A helical minibinder against the N-acyltransferase YncA

A tryptophan on a loop of YncA, an N-acyltransferase from Eubacteriales, offered its broad indole ring to a 78-residue minibinder. In the starting design, side chains from the binder's second and third helices gathered around it. Every structure and change in binding described here came from computation, and none was measured.

The target sequence was: MESLIRRAKEADLARITEIYNWAVENTTASFDISPQTLEQRASWFSHYNGRHPLLVSELDGNVAGYACLSEFRAKEGYKDTCELSLYVDPAYWRQGIGWKLMKEVIEAGREKGFHVIISCITSDNEVSIKMHERYGFELCGHLKESGHKFGKYLDCLFYQLFL

The starting binder was: GYNEEEFKGMSPRAQKIVKQIRELSADLKRWRKRLGELKAKGGRSEEEEIDIEEAELIIRKIKRVLPQLRARLAKALQ

Here is the predicted structure of the unmutated complex.
């Protein structure tokens, strides 16, 4: 099974939004509670016009998932720290797409000169935790009960990878 | 589940949720079958033990998602 990993283009935004909103509505992978409009996601998309990579996985002409490295925090001292986000359409979970996106977005971060990648992972997201561990991320923070979704308090685990 | 006539009468939103439930339910069955085959094998390799862990993780992930989809479907049908 082969997917193409490429830079996102504006035409991908509708599918990226659909993938994200599915995760918002049905998982704890995002602490957004309500789905976002295309306008909100267009504003989000505008942040990926330079150093910060946003990659999509295309399989048989369909965007199946995406990964990005976003600004970690606005202060200039954090300029070489980025935050990883990765989402895969559930129809494609069986196809190793998440692994390939993770590999490629890490390499894109290295190529752009970032020093460290941070991921914030909810404690019940076992698949993501395992994937990060296999790529050499290490647990560096544990915020207990910092998120609330679906009637439950959830811990946020911070993982880091030095590039 | 829902028959063809019931499905055709749903909104596009509800139809999409039904399709997602059907796809994930089929995936759950396939992963459970794979897990059963791996566990029945004696003298498993390290690679096969990793495959067992992977199957268990994705099974739990699907089982957490299906109730959320069913709840959203019920709301969409009101």

Each step mutated the best binder so far, called the reference, and was judged against it.

The first step was Lys61Glu, in the third helix, where the lysine lay against the target's Trp93 and Val127. Per the model, binding moved neither up nor down appreciably, and the start remained the reference. Glutamate kept both contacts, while binder Arg64 traded its salt bridge to target Glu126 for one to Asp124 and a hydrogen bond to Thr28. Position 61 probably contributed more through its hydrocarbon stem than its charge.

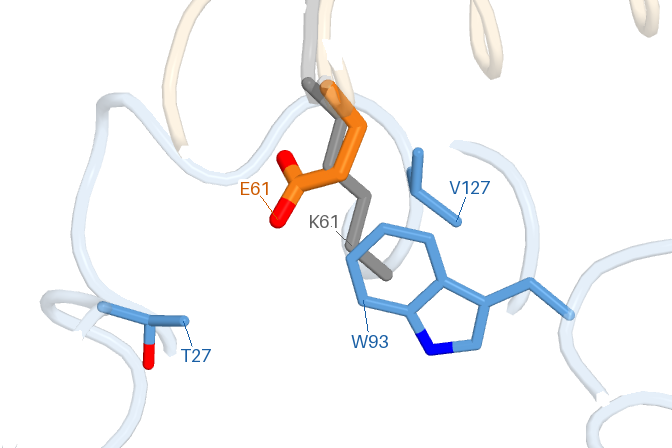
Lys61Glu, with the old side chain in gray, the new one in orange, and target Thr27, Trp93 and Val127 in blue. Here and below, any dashes link polar atoms that lie close in one sampled model; the text goes by what most predictions agree on, which may be fewer bonds.

Asp27Trp replaced a second-helix aspartate that rested on target Arg94 and formed a salt bridge with it. For this variant, predicted binding deteriorated, and it was set aside. The tryptophan could not be placed reliably, so the lost charge pair and the added bulk both remained possible causes.

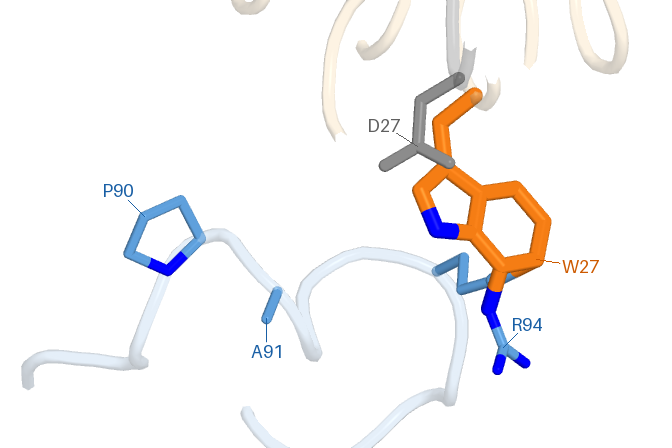
Asp27Trp beside target Pro90, Ala91 and Arg94.

Lys16Asn/Trp31Tyr/Arg72His altered a lysine paired with target Glu18, a tryptophan lying on target Arg94, and an arginine paired with target Glu25. The computed outcome was a large loss, and the reference stood. No dependable structure of the complex emerged. Giving up salt bridges may have hurt, but the mutations could not be judged separately.

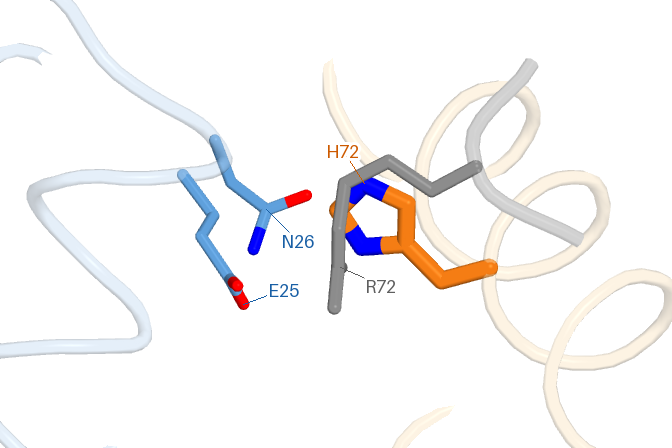
Arg72His beside target Glu25 and Asn26.

In Arg13Phe/Arg60Ser/Leu69Arg, the original arginines formed salt bridges with target Glu25 and Glu126, respectively, and the leucine touched target Asn26. Modelled binding moved sharply downward, and the variant was dropped. Its bound arrangement was uncertain. Plausibly, the acidic target residues missed their partners, or the new arginine suited a leucine's space poorly.

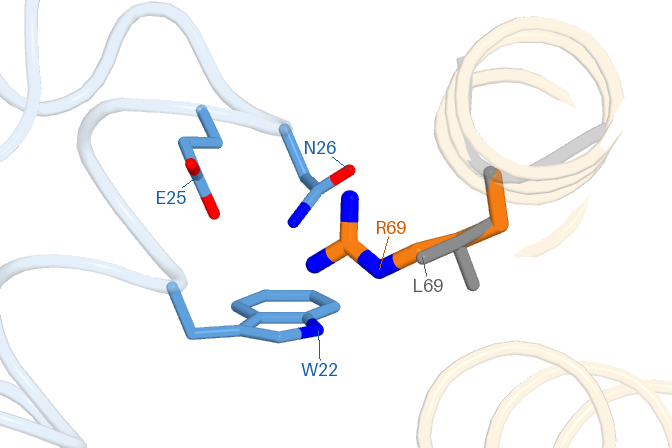
Leu69Arg, laid onto the reference's pose, with target Trp22, Glu25 and Asn26.

Gln20Ser/Arg60Lys/Lys61Leu changed a glutamine hydrogen-bonded to target Trp22, the arginine paired with target Glu126, and the lysine against target Trp93 and Val127. Binding was predicted to deteriorate greatly, and the set was not kept. With the binder's placement unresolved, no contacts were available to explain the result.

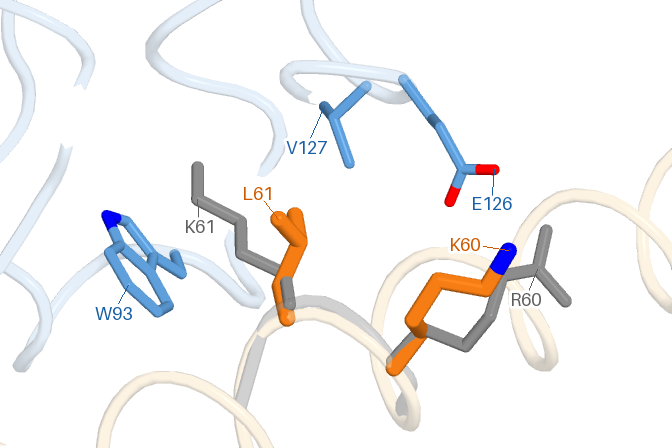
Lys61Leu and Arg60Lys, superimposed on the reference's pose, with target Trp93, Glu126 and Val127.

Ile58Tyr replaced a third-helix isoleucine that touched target Trp93. The predicted outcome was a gain, and this variant became the reference. Tyrosine kept the contact and also reached target Val127, while binder Arg72 added a hydrogen bond to the backbone of target Glu25. The larger, flat side chain probably covered more of the nonpolar surface around the indole.

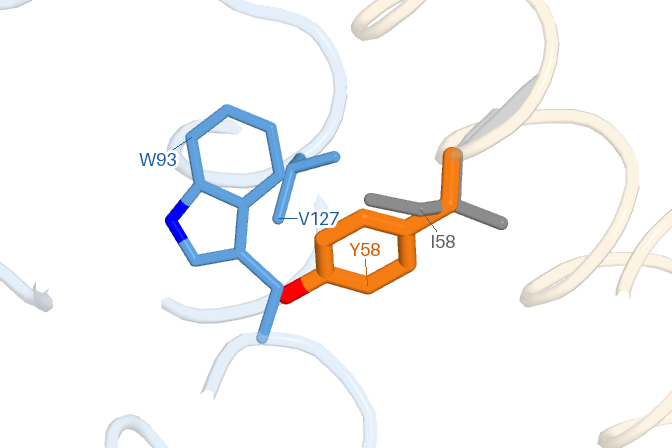
Ile58Tyr beside target Trp93 and Val127.

Arg30Asp/Leu57Arg changed an arginine that sat near the like charge of target Arg94 and a leucine that lay across target Glu126 and Lys130. Per the model, binding fell steeply, and neither mutation was retained. The new contacts could not be assigned. An arginine beside target Lys130 might have been repelled, although the step did not isolate that effect.

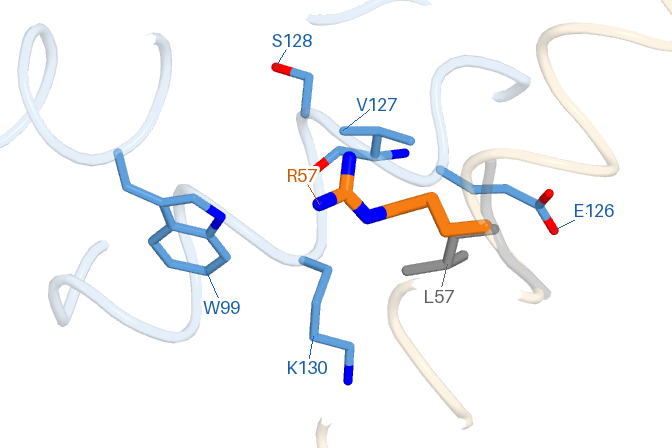
Leu57Arg, laid onto the reference's pose, with target Trp99, Glu126, Val127 and Lys130.

Arg30Lys/Gly42Lys/Val65Ala involved the same arginine, a loop glycine with no lasting target contact, and a valine set against target Trp22. Predicted binding deteriorated severely, leaving the reference in place. The model settled on no reliable complex. Trimming the valine could have left a gap beside the indole, but the other mutations could also have contributed.

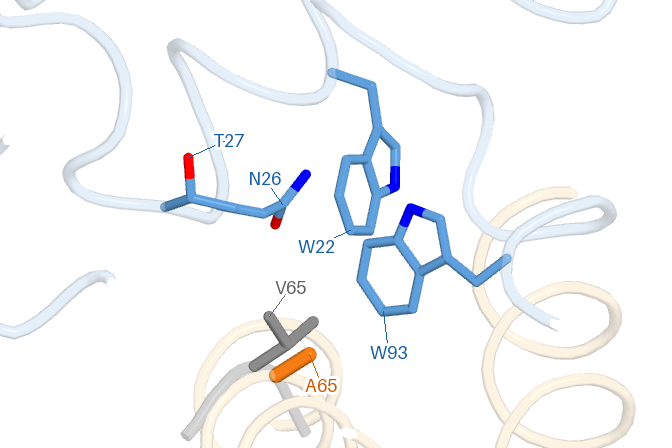
Val65Ala, superimposed on the reference's pose, with target Trp22, Asn26, Thr27 and Trp93.

Ile50Leu exchanged a third-helix residue that only grazed target Arg134. The computed outcome was a wash, and isoleucine stayed. Leucine made equally slight contact, and binder Arg72 lost its hydrogen bond to the target backbone. The position seemed too peripheral for the branching of its side chain to matter.

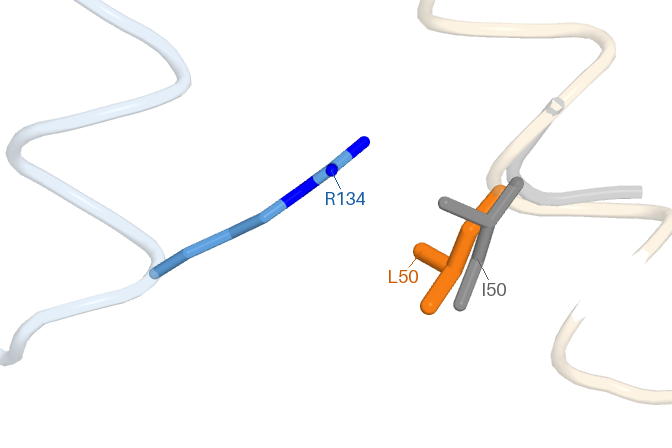
Ile50Leu beside target Arg134.

Glu54Asp/Ala55Leu changed neighbors in the third helix: the glutamate brushed target Trp99, and the alanine had no consistent partner. Modelled binding moved strongly upward, and both mutations entered the reference. Asp54 formed a salt bridge with target Arg94, and Leu55 lay against the same arginine. Binder Asp51 also paired with it and Tyr58 now touched it, while binder Arg30 no longer held a like charge nearby. The hydrogen bond from binder Arg72 to the target backbone was lost.

Arginine offers a charged tip on a hydrocarbon stem, and surrounding it with both carboxylates and nonpolar groups probably satisfied each part. The credit belonged to the pair, since neither mutation was tried alone.

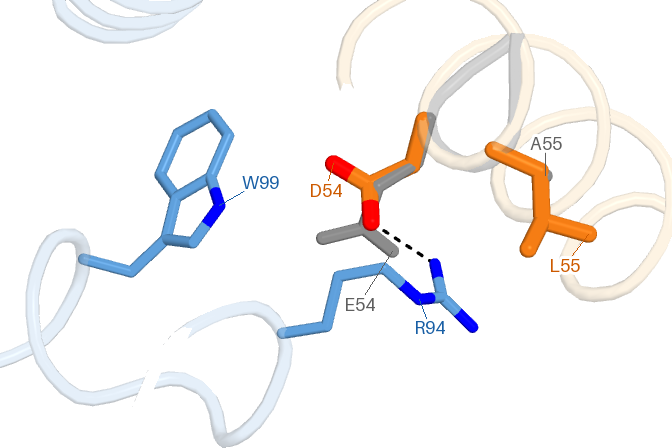
Glu54Asp/Ala55Leu beside target Arg94 and Trp99.

In Gln20Ser/Glu23Leu/Arg72Asn, the glutamine had been hydrogen-bonded to target Trp22, and the glutamate lacked a steady contact. The arginine lay along target Glu25 and Asn26, with a salt bridge to the former and a hydrogen bond to the latter. Predicted binding improved, and all three mutations were carried forward.

Ser20 preserved the bond to target Trp22, Leu23 covered target Pro90 and Ala91, and Asn72 hydrogen-bonded to target Asn26 and the backbone of Glu25. Binder Leu24 and Arg64 gained packing against target Trp22 and Asp124, respectively, while binder Ile62 left target Trp93. The new nonpolar contact on the loop was a plausible source of the gain, though the shorter polar residues may have shared in it.

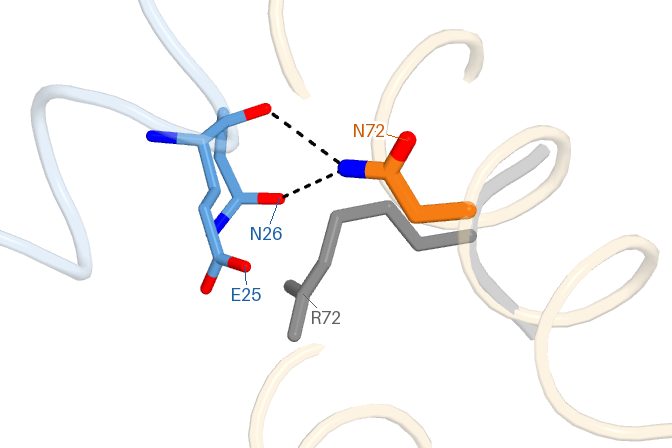
Arg72Asn beside target Glu25 and Asn26.

Glu53Gln/Arg60Lys changed a glutamate that bridged target Lys130 and Arg134, and the arginine on target Glu126. Against the reference, the predicted outcome was about even, so neither was adopted. Gln53 hydrogen-bonded to target Arg134, Lys60 maintained the arginine's packing and salt bridge, and binder Leu57 reached target Val127. These contacts apparently made up for the charge pairs lost at position 53.

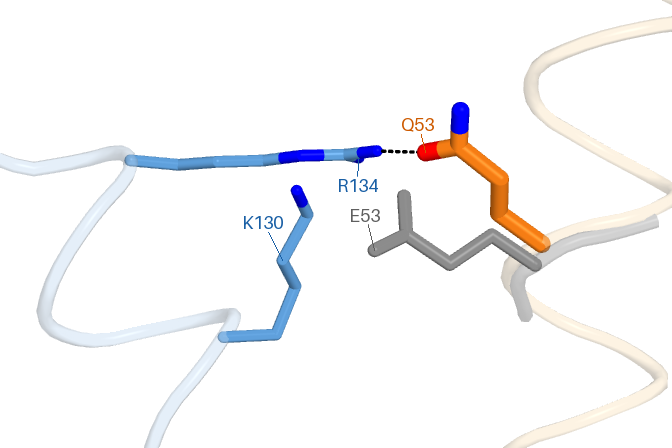
Glu53Gln beside target Lys130 and Arg134.

Leu23Phe/Asn72His replaced the leucine on target Pro90 and Ala91 and the asparagine bonded to target Glu25 and Asn26. Per the model, binding moved downward, and the reference held. Both rings kept their predecessors' contacts, with His72 also resting on target Glu25, but binder Arg64 lost its packing against target Asp124. The contacts did not clearly explain the decline.

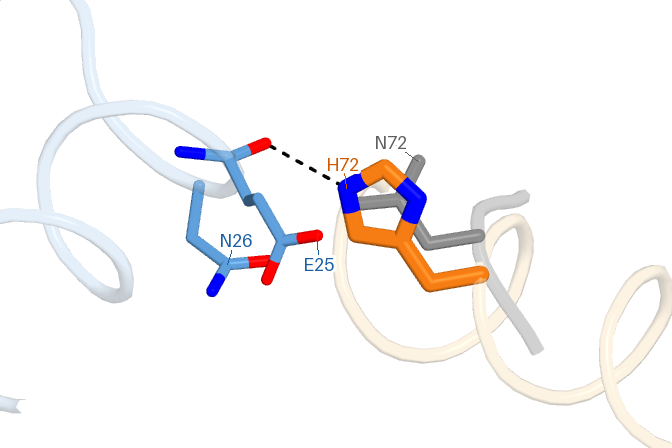
Asn72His beside target Glu25 and Asn26.

Leu24Tyr/Asp27Ala changed a second-helix leucine that touched both target Trp22 and Trp93, and an aspartate that by now only skimmed target Pro90. Binding was expected to deteriorate greatly, and the pair was discarded. Tyr24 met target Trp22 and Pro90 but not Trp93, Ala27 made no stable contact, and binder Leu23 lost its hold on Pro90. The tyrosine probably fitted poorly between the indoles and displaced its neighbor, although a cost from the alanine could not be excluded.

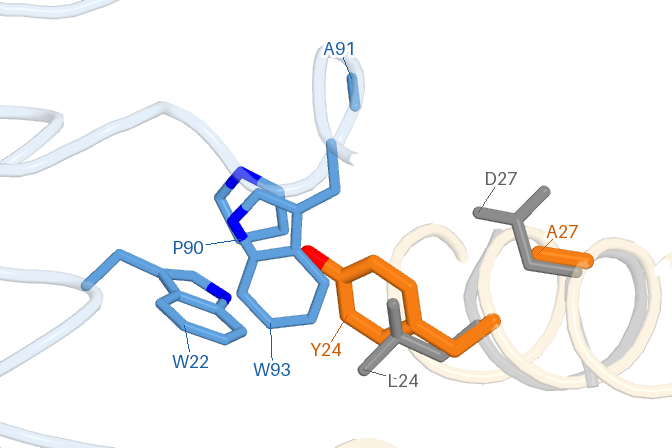
Leu24Tyr/Asp27Ala with target Trp22, Pro90, Ala91 and Trp93.

Leu23Tyr/Tyr58Phe/Asn72Gln altered the leucine on target Pro90 and Ala91, the tyrosine spanning target Trp93, Arg94 and Val127, and the asparagine at target Glu25 and Asn26. The computed outcome was a loss, and the variant was not retained. Tyr23 and Phe58 kept the same partners, but Gln72 made only glancing contact. Binder Ser20 lost its hydrogen bond and Arg64 its packing, while binder Lys16 and Leu69 settled against target Glu18 and Trp22, respectively.

The missing hydrogen bonds offered one explanation. However, both variants with a ring at binder position 23 also replaced Asn72, so the two effects remained entangled.

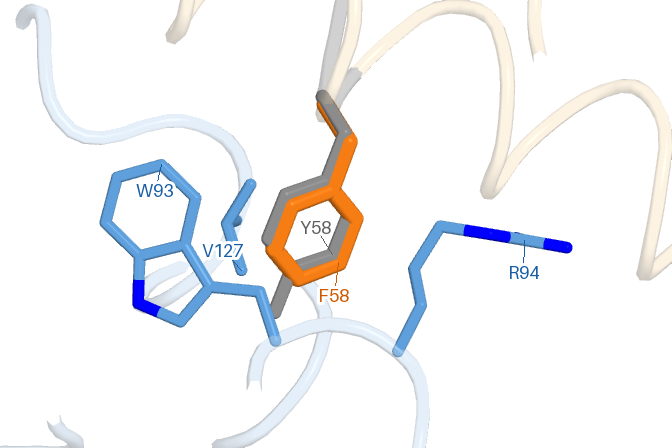
Tyr58Phe beside target Trp93, Arg94 and Val127.

Lys61Leu/Arg64Lys changed the lysine on target Trp93 and an arginine that paired with target Glu126, lay against Asp124 and bonded to its backbone. Modelled binding stayed roughly level, and the reference was unchanged. Leu61 touched target Trp93 and Val127, and Lys64 kept the polar interactions without the packing. As with glutamate earlier, position 61 appeared tolerant. Gln20Ser, Arg60Lys and Lys61Leu had now each appeared without a net predicted loss, suggesting that their poor showing together depended on the combination or on the earlier background.

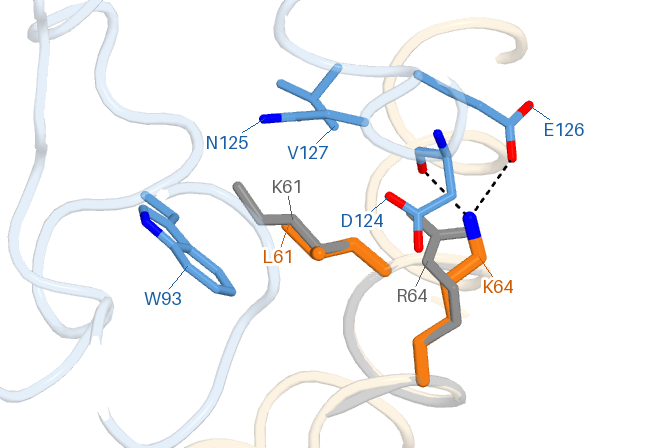
Lys61Leu/Arg64Lys with target Trp93, Asp124, Glu126 and Val127.

Leu57Asn replaced the leucine lying across target Glu126 and Lys130. Predicted binding persisted essentially unchanged, and leucine was kept. Asn57 touched target Glu126 and Val127. Binder Ile50 packed against target Arg134 and binder Arg64 gained a salt bridge to target Asp124, while binder Arg60 lost its packing on Glu126. This charged patch seemed to accept a neutral polar side chain as readily as a nonpolar one.

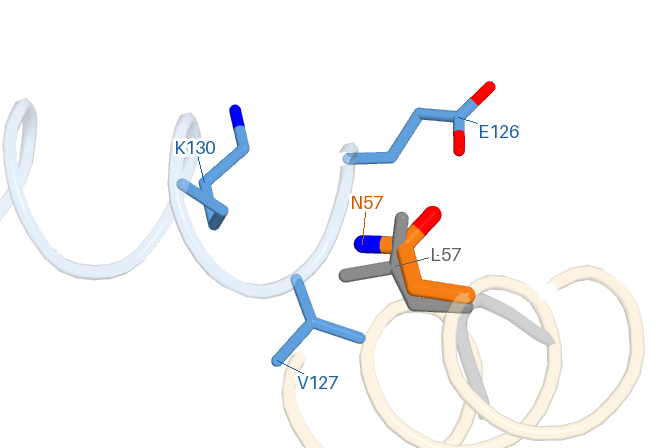
Leu57Asn beside target Glu126, Val127 and Lys130.

The best design of the series carried Gln20Ser/Glu23Leu/Glu54Asp/Ala55Leu/Ile58Tyr/Arg72Asn. It was predicted to bind far better than the start, through a confidently modelled interface.

Its sequence was: GYNEEEFKGMSPRAQKIVKSIRLLSADLKRWRKRLGELKAKGGRSEEEEIDIEDLELYIRKIKRVLPQLRANLAKALQ

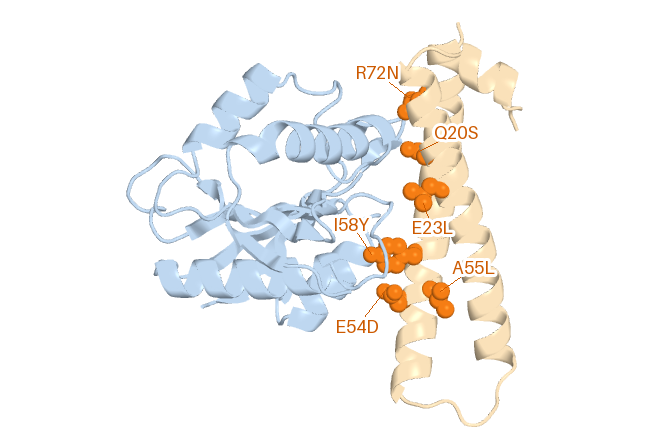
The whole final complex, with the target in pale blue, the binder in pale orange, and side chains that differ from the start as orange spheres.

The predictions favored a binder that covered the target's Trp22, Trp93 and nearby loop with well-fitted side chains: leucine at 24 against both indoles, tyrosine at 58 reaching from Trp93 to Val127, leucine at 23 on Pro90 and Ala91, and valine at 65 on Trp22. The largest predicted gain came with enclosing target Arg94, which ended among aspartates at binder positions 51 and 54 and the nonpolar surfaces of Trp31, Leu55 and Tyr58. Around this core, the preferred design used short hydrogen-bonding residues at 20 and 72, and positive residues at 13, 60 and 64 facing target Glu25 and Glu126.

The model allowed some latitude at binder positions 50, 53, 57 and 61, and accepted lysine for arginine at 60 and 64. It disfavored tryptophan at 27. It also disfavored variants with aromatic rings at 23 or 24, arginine at 57 or 69, alanine at 65, histidine or glutamine at 72, or the positive charges removed at 13, 16 or 60, although each of those warnings came from mutations made in combination.